Designing a minibinder against an NTF2-like protein

The target is a nuclear transport factor 2 family protein from Geodermatophilaceae, or possibly one domain of it. The site is formed by several strands, the helices and loops beside them, and a proline-rich C-terminal tail.

Target sequence: MSSAEATDVLAVMGVLNRYAWALDTRDWEGLREVFAADLRADYGAFTVAGVDEMVERMRTSHAHVDSTQHLIGGHDVRVDGDTARTRCQVIATLRRAGRPPRTYRTGAWYADELVRTAAGWRIAVRTATGIWSEGDREVLRPPEP

The starting binder, a helical protein of 92 residues: MTKEEKREEVEEGVRLMRKYLLKGAKSEEEKRKILRAVNKFEDMMEEYVKLNGTYDTPEANKVLRKAIKDLIEDLGEPAKKALRYAAFGSYF

Backbone model:
């Protein structure tokens, strides 16, 4: 692997990790540095066309939870010029304050295709596969309308 | 997840969704409309559970998305809120 290829692998892994940081710090607009403008994603329960829809989806599904942690790992990265294919694992923990505190956890994996843009690498295609969930689904409930 | 665990999760979600939607109903006619739509959703979710394996499958996810889409077509914005309330979504 050349030095240039190694730099690309690190940059691609950086994008994958930036996804988790954007969600966990509630930086919804930061997802625009993760995903291509013309993103296509399949999350199982929903599909996404375009980064604007992804931003809105992530905001509405996570904004009312008190804290989240998306741990990304198990990276499998293959760079070919200006494109990359990746797989990684995610464990997401979502929590609401309370007595007792409430916790919901879910595991999934991502299969991604990335493209190099003028602004850096971006995820252009994502397929997420849910594996398990456990815990208190009350954590996920938005405030009473 | 086992199919039984998935079934229990779905059953709880449908129960919560039914409760939420009926709380907002203003007439017996609206209640009947809600029950018809939720029963249809529940039937589709039984198929979703049957099609799933150790992890979510593309075939099961297609049924899930259609169930969600049909509920929203039937009941509009209240369905979107009910689905979020019942946690019928993806959180990774």
């Amino acid at each position: 692997m050349s030095s240039a290829e190694a730099t690309d692998v690190l940059a691609v892994m950086g994008v994958l990790n930036r996804y988790a940081w954007a969600l966990d710090t509630r930086d919804w607009e930061g997802l625009r540095e993760v995903f291509a403008a013309d993103l296509r994603a399949d999350y199982g329960a929903f599909t996404v066309a375009g980064v604007d829809e992804m931003v809105e989806r992530m905001r509405t599904s996570h904004a009312h939870v008190d804290s989240t942690q998306h741990l990304i790992g198990g990276h499998d990265v293959r760079v070919d010029g200006d494109t990359a294919r990746t797989r990684c694992q995610v464990i997401a923990t979502l929590r609401r304050a309370g007595r007792p505190p409430r916790t919901y956890r879910t595991g999934a994996w991502y299969a991604d295709e990335l493209v190099r843009t003028a602004a850096g690498w971006r995820i252009a295609v994502r397929t997420a596969t849910g594996i398990w969930s456990e815990g208190d689904r009350e954590v996920l409930r938005p405030p009473e309308p | 997840m086992t199919k039984e665990e998935k079934r229990e999760e779905v059953e709880e979600g449908v129960r919560l969704m039914r409760k939420y939607l009926l709380k907002g109903a203003k007439s017996e006619e609206e209640k009947r409309k809600i029950l018809r739509a939720v029963n249809k959703f529940e039937d589709m979710m039984e198929e979703y559970v049957k099609l799933n394996g150790t992890y979510d499958t593309p075939e099961a996810n297609k049924v899930l998305r259609k169930a969600i889409k049909d509920l929203i077509e039937d009941l509009g914005e209240p369905a979107k809120k009910a689905l979020r309330y019942a946690a019928f979504g993806s959180y990774f």

Every structure and outcome here is computed rather than measured, so the effects on binding are informed guesses. All swaps are made in the binder.

1. Would the Gly13Ile, Tyr91Leu variant bind better or worse than the starting design? Worse, by prediction. Ile13, in the binder's first helix, gains a contact with target Arg137. In the binder's C-terminal loop, however, Tyr91 rests against target Leu94 and Leu140, whereas Leu91 only grazes target His70 and Thr106. The smaller side chain may fill this spot poorly. Neither swap is kept.

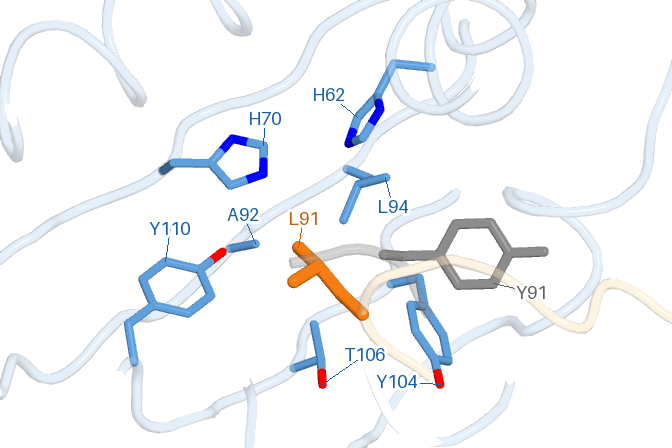
Tyr91Leu near target His70, Leu94 and Thr106, with the old side chain gray, the new one orange and target residues blue. The close-ups each come from a single predicted structure, whose polar contacts are dashed; the text follows the consensus of the predictions, so the two can differ.

2. Is Asp56Ser with Phe92Met expected to increase affinity? No, a decrease is expected, so we discard both. Ser56, in a binder loop, keeps the backbone hydrogen bonding to target Gly130. At the binder's very end, Met92 still meets target Tyr43 and Ala108 and adds Tyr110, but lacks the phenylalanine's contacts with Thr106, Ala128 and Gly130. A flexible chain may be a poor substitute for a broad ring.

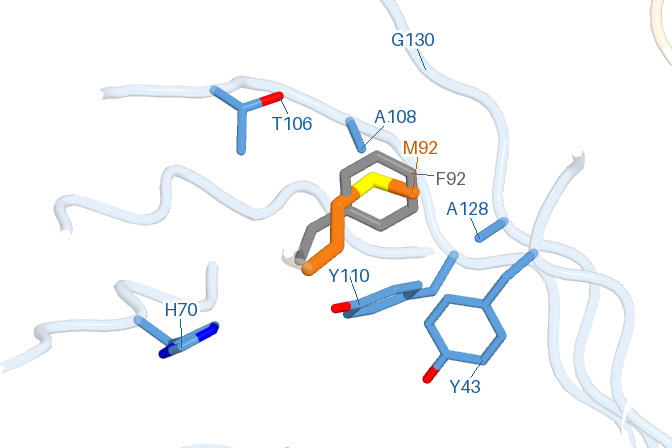
Phe92Met among target Tyr43, Thr106, Ala108, Tyr110, Ala128 and Gly130.

3. What is the verdict on Asp56Asn, Arg65Tyr, Ile68Val and Tyr91Gln? Unfavorable: weaker predicted binding, and none is kept. In the binder's third helix, uncharged Tyr65 cannot reproduce arginine's salt bridge with target Asp42, while position 68 stays marginal. Asn56 moves its backbone pairing from target Gly130 to Ile131, and Gln91 still reaches target Leu94 and Leu140. The pose also shifts, making blame hard to assign.

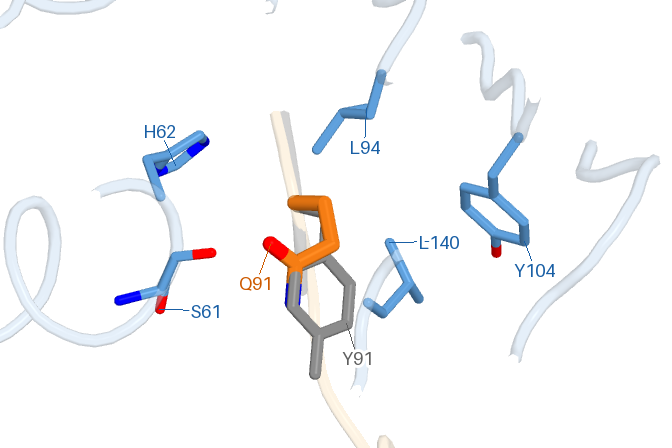
Tyr91Gln beside target His62, Leu94 and Leu140.

4. Is it true that Tyr55Arg, Tyr91Leu and Phe92Gln would leave binding unaffected? No, predicted binding drops, and we set them aside. Arg55 keeps tyrosine's contacts with target Trp109 and Ile131, though not Thr129, and Leu91 this time reaches target Leu94 and Leu140. The conspicuous loss is at 92, where polar glutamine merely brushes target Tyr43, giving up the ring's packing and the backbone hydrogen bonds.

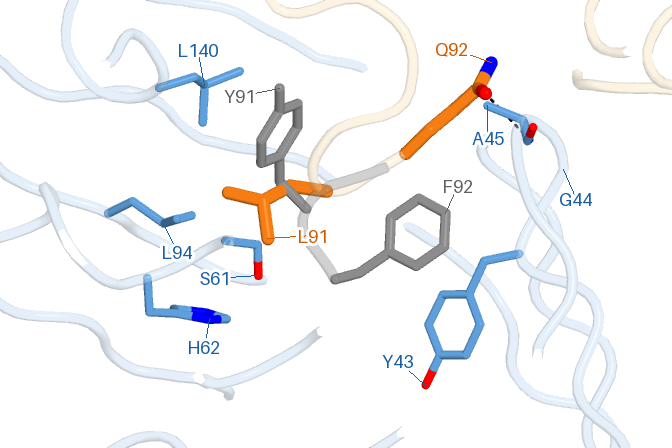
Phe92Gln and Tyr91Leu near target Tyr43, Leu94 and Leu140, with the old binder laid onto the new pose.

5. Would Asn61Ser with Arg65Gly bind better or worse than the best design so far? Worse, in the prediction, so the starting design stands. Both swaps shorten side chains on the third helix, and Ser61 hardly reaches target Gly44. Gly65 loses arginine's salt bridge to target Asp42 and its hydrogen bond to the Gly44 backbone. Glycine may also loosen the helix.

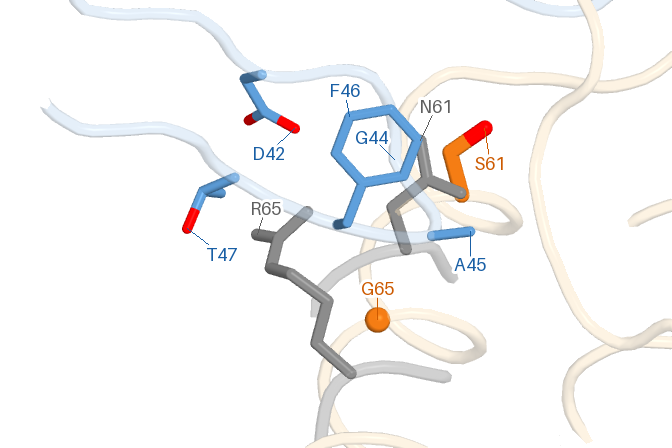
Arg65Gly and Asn61Ser facing target Asp42, Gly44, Ala45, Phe46 and Thr47.

6. Are Arg84Lys and Ala86Phe expected to raise affinity? No, it is expected to fall, and both are dropped. These fourth-helix positions keep their partners: Lys84 lies against target Pro142, and the Phe86 backbone bonds to target Arg137. Elsewhere, binder Arg15 replaces Lys23 in pairing with target Glu144, and binder Glu12 comes near the like-charged target Glu138. The contacts offer no clear explanation.

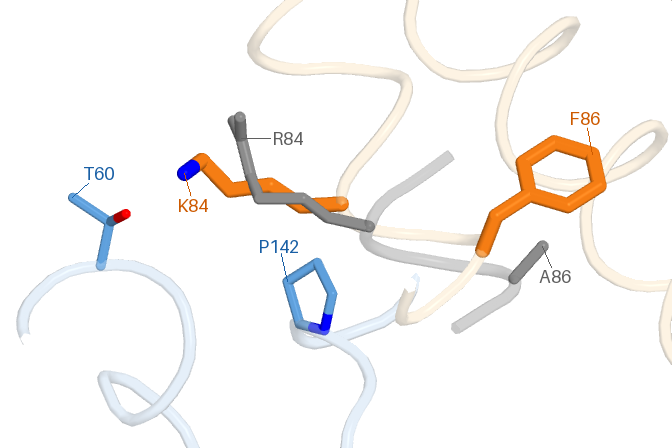
Arg84Lys and Ala86Phe near target Thr60 and Pro142.

7. How do Glu9Asp and Asn61Trp fare? Indifferently: predicted binding is about the same, and we keep neither. The shorter Asp9 preserves the salt bridge to target Arg137 but loses the hydrogen bond to Ser133. Bulky Trp61 spreads beyond target Gly44 to Asp42, Thr127 and Ala128, while binder Asp56 loses its hold on target Gly130. Gains and losses may cancel.

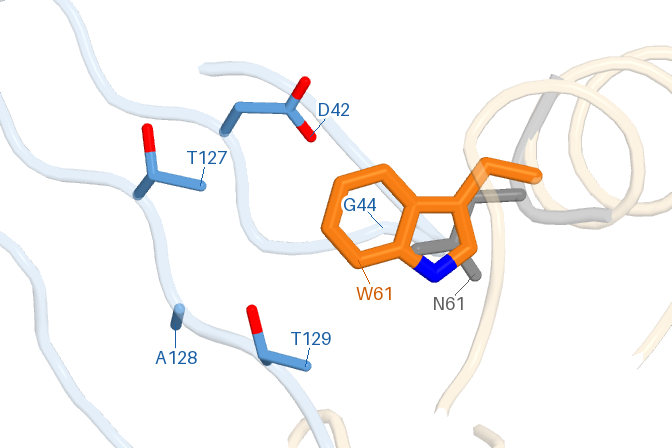
Asn61Trp against target Asp42, Gly44, Thr127 and Ala128.

8. Would Gly13Ile, Arg84Met and Tyr85Phe leave binding unchanged? No, predicted binding rises, and this becomes the best design so far. Ile13 again meets target Arg137. Met84 extends the old contact with target Pro142 to His64 and Pro143, while Phe85 keeps target Arg141 and adds Pro142 and a backbone hydrogen bond to Arg137. Nonpolar side chains plausibly suit the proline rings and arginine stems here, though no swap can take sole credit.

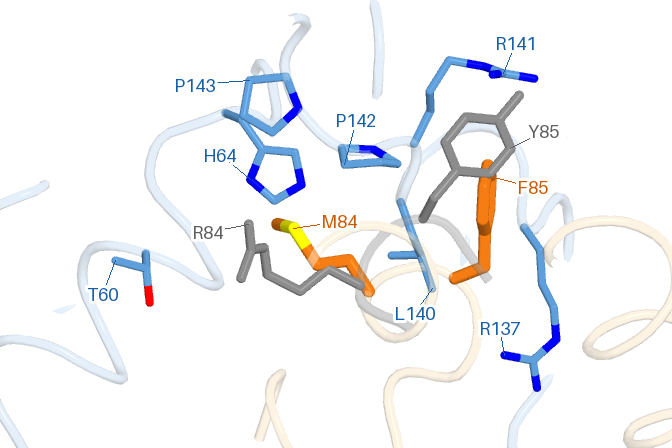
Tyr85Phe and Arg84Met by target His64, Arg137, Arg141, Pro142 and Pro143, with the old binder laid onto the new pose.

9. Would Lys6Arg with Lys81Arg bind better or worse than that design? Better, by prediction, and both carry forward. Arg6 only skims target Ile131, where lysine had no steady partner. Arg81, in the fourth helix, reaches target Pro145 as well as Pro142. Its flat guanidinium group may lie well against prolines, but the contact changes are modest.

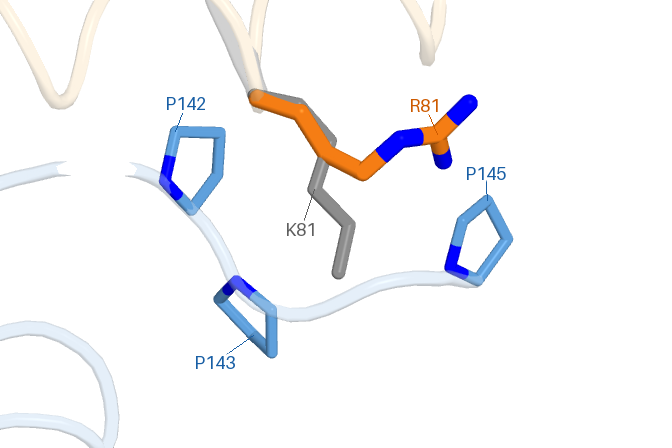
Lys81Arg alongside target Pro142, Pro143 and Pro145.

10. Is the set Lys19Glu, Thr57Arg, Leu71Phe and Ala87Gly expected to increase affinity? Yes, an increase is expected, and all are kept. Reversing the charge at 19 creates a salt bridge with target Arg141, despite the nearby target Glu138. Binder Glu12 also pairs with target Arg137, and binder Tyr20 bonds to the target's Pro143 backbone. Arg57 and Phe71 have no steady target contact, and Gly87 gives up alanine's contact with target Tyr104. Better charge matching is a plausible explanation.

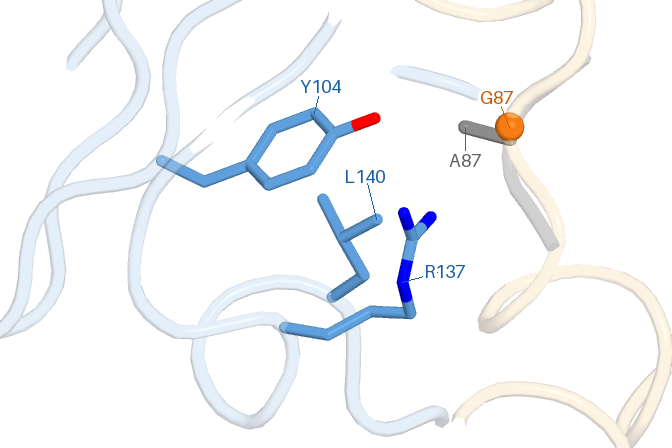
Ala87Gly near target Tyr104, Arg137 and Leu140.

11. What is the verdict on Glu12Gln, Leu16Lys, Tyr55Val and Ser90Gln? Strongly unfavorable: far weaker predicted binding, so round 10's design stays. Gln12 loses the salt bridge to target Arg137, and Lys16 trades leucine's packing on that arginine for a positive charge beside target Arg141. Val55 loses touch with the target, and Gln90 lacks the backbone hydrogen bond to target Ser61. Making the first helix more positive probably works against these arginines.

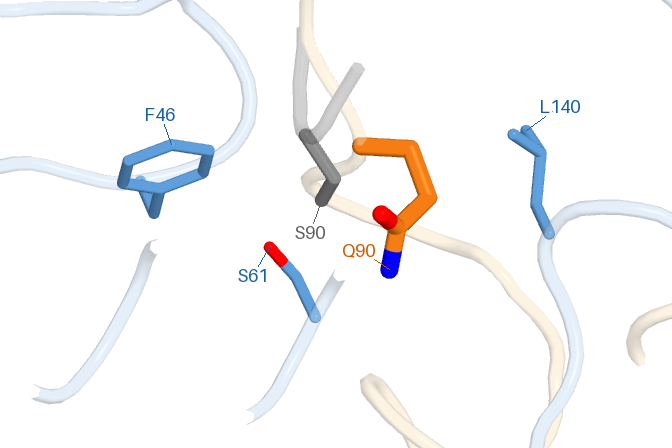
Ser90Gln near target Phe46, Ser61 and Leu140.

12. Is it true that Glu12Tyr, Gly89Ile and Tyr91Asp would make no difference? No, predicted binding drops, and we reject them. Tyr12 leans on target Arg137 but has no charge to pair with it, and Ile89 remains peripheral. By now Tyr91 nestles among target Ser61, His64, Leu94 and Leu140, hydrogen bonding to His64. Small, charged Asp91 sits instead by target Gly130 and Trp132 in a shifted pose, suggesting a poor match for the tyrosine's niche.

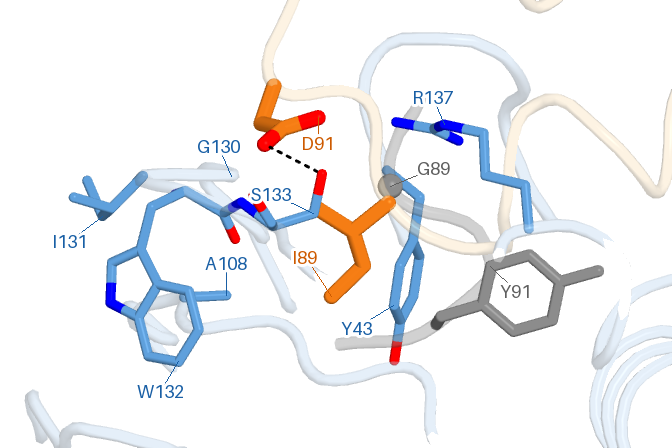
Tyr91Asp and Gly89Ile near target Tyr43, Gly130 and Trp132, with the old binder laid onto the new pose.

13. Would the Arg6Met, Met84Ala, Phe85Leu variant bind better or worse? Far worse, by prediction, and it is discarded. Met6 loses only a glancing contact. Ala84 keeps target Pro142 but cannot reach His64 or Pro143, and Leu85 keeps target Arg141 but loses Pro142 and the backbone bond to Arg137. This patch seems to need bulk as well as nonpolar character.

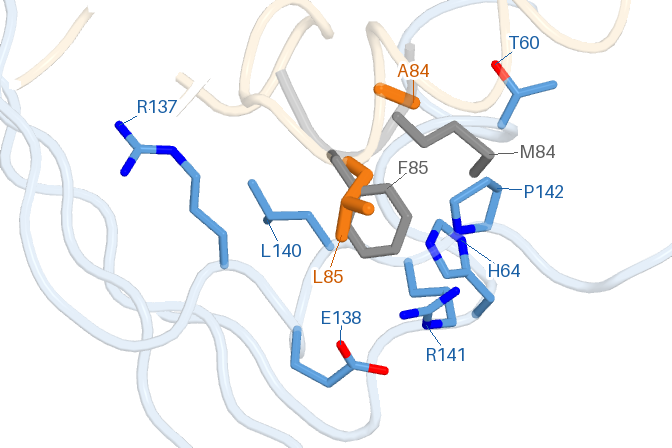
Phe85Leu and Met84Ala by target His64, Arg137, Arg141 and Pro142.

14. Are Ile13Val, Thr54Leu, Tyr55Arg and Phe92Gln expected to improve affinity? No, a large decrease is expected, so none is kept. Val13 scarcely reaches target Arg137, and although Leu54 picks up target Trp109, Arg55 has no steady partner. Gln92 makes backbone bonds to target Tyr19 and Tyr110, yet packs only against Ala108. Those bonds apparently cannot make up for the lost packing.

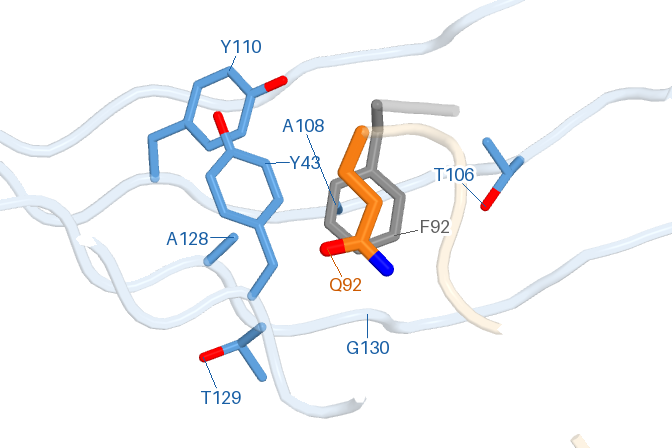
Phe92Gln among target Tyr43, Thr106, Ala108, Tyr110 and Ala128.

15. What should we make of Glu9Pro with Glu12Val? Very unfavorable: predicted binding is far weaker, and both are dropped. Each glutamate forms a salt bridge with target Arg137, and Glu9 also bonds to target Ser133, while neither replacement holds a steady contact. Proline may additionally distort the first helix, so we cannot attribute everything to charge.

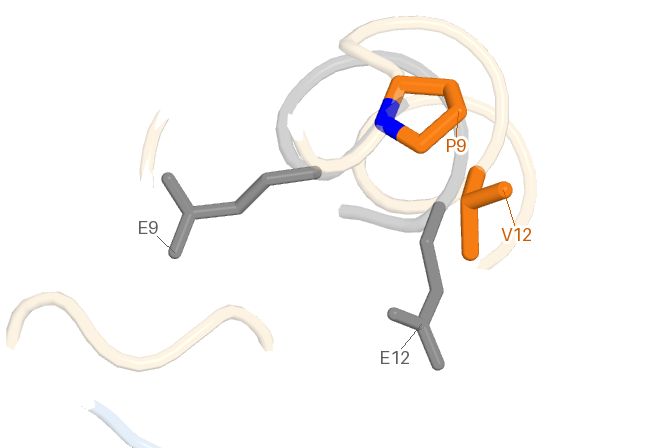
Glu9Pro and Glu12Val, with the old binder laid onto the new pose and no target residue close enough to draw.

16. Would Asp56Glu, Met84Glu and Tyr91Gln leave binding unaffected? No, it is predicted to drop, so we keep none. Glu56 has the same charge as aspartate but loses the backbone pairing with target Gly130. Glu84 gains a hydrogen bond to target Ser61 while giving up His64 and Pro143. Gln91 retains the target's Leu94 and Leu140 but loses Ser61 and His64. Reduced packing around target His64 may contribute.

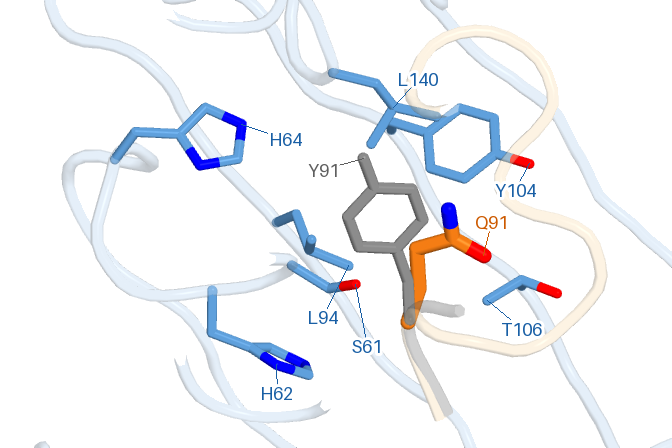
Tyr91Gln among target Ser61, His62, His64, Leu94 and Leu140.

17. Would Glu9Ala, Asn61Ile, Arg65Ser and Phe85Leu together bind better or worse? Far worse, by prediction, and they are set aside. The variant cannot be placed reliably on the target, so we have no new contacts to read. It removes the groups that form salt bridges with target Arg137 and Asp42, along with the ring against target Pro142, perhaps weakening too many anchors at once.

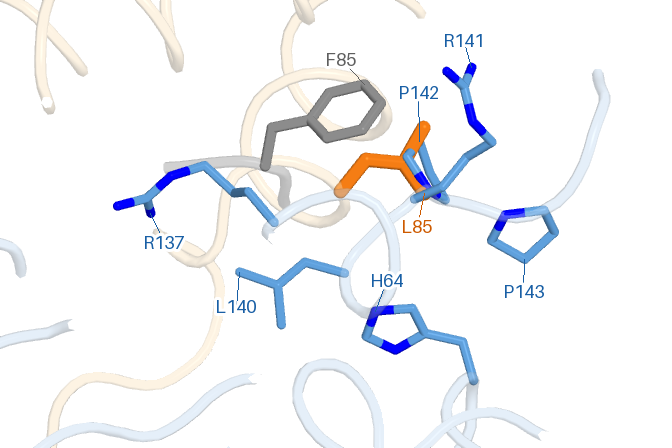
Phe85Leu near target Arg137, Arg141 and Pro142, with the variant laid onto the earlier design's pose.

18. Is the set Tyr20Phe, Asp56Ser and Asn61Ser expected to increase affinity? No, a steep decrease is expected, and it is rejected. Without its hydroxyl, Phe20 cannot bond to the target's Pro143 backbone, and it moves from Pro145 toward Arg141. Ser56 loses target Gly130, Ser61 only brushes target Gly44, and binder Glu12 parts from target Arg137. Small chemical changes seem to add up across the interface.

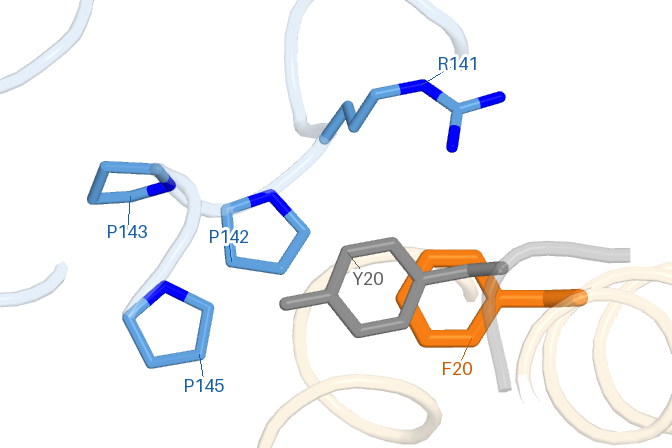
Tyr20Phe beside target Arg141, Pro142, Pro143 and Pro145.

19. What is the verdict on Tyr55Ala with Phe92Tyr? Indifferent: no real change in predicted binding, and neither is adopted. Ala55 gives up target Trp109, Thr129 and Ile131. Tyr92 preserves all the phenylalanine's packing and adds hydrogen bonds to target Tyr110 and the Gly130 backbone. Either the ring at 55 matters little, or these gains offset its loss.

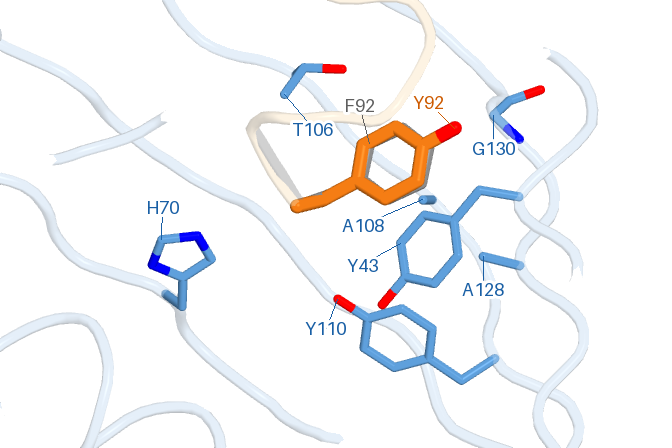
Phe92Tyr among target Tyr43, Thr106, Ala108, Tyr110, Ala128 and Gly130.

The best design overall is the one from round 10, which carries the swaps of rounds 8, 9 and 10. Its interface is modelled with confidence, and it is predicted to bind far better than the starting design.

Final sequence: MTKEERREEVEEIVRLMREYLLKGAKSEEEKRKILRAVNKFEDMMEEYVKLNGTYDRPEANKVLRKAIKDFIEDLGEPAKRALMFAGFGSYF

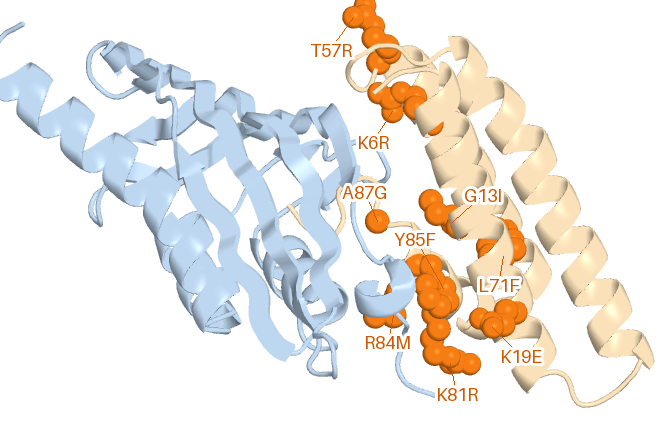
The final complex, with the target pale blue, the binder pale orange and side chains that differ from the start as orange spheres.

So what does this target want from a binder? Since the swaps always came in groups, each preference is an inference. The predictions favor an acidic first helix, with Glu9 (or perhaps aspartate) and Glu12 facing target Arg137, Glu19 facing target Arg141, and nonpolar Ile13 and Leu16 packing alongside. Against the target's proline-rich tail, they favor Tyr20 with its hydroxyl, Arg81, and substantial nonpolar side chains such as Met84 and Phe85.

At the binder's C-terminus they favor aromatic rings: tyrosine at 91, between target His64, Leu94 and Leu140, and phenylalanine or tyrosine at 92, against target Tyr43 and the strands. They also favor keeping Arg65 for target Asp42 and Asp56 beside target Gly130, while positions 55 and 61 appear more negotiable. What they disfavor is removing negative charge or adding positive charge near the target's arginines, proline within the first helix, smaller side chains at 84 and 85, and giving up either terminal ring.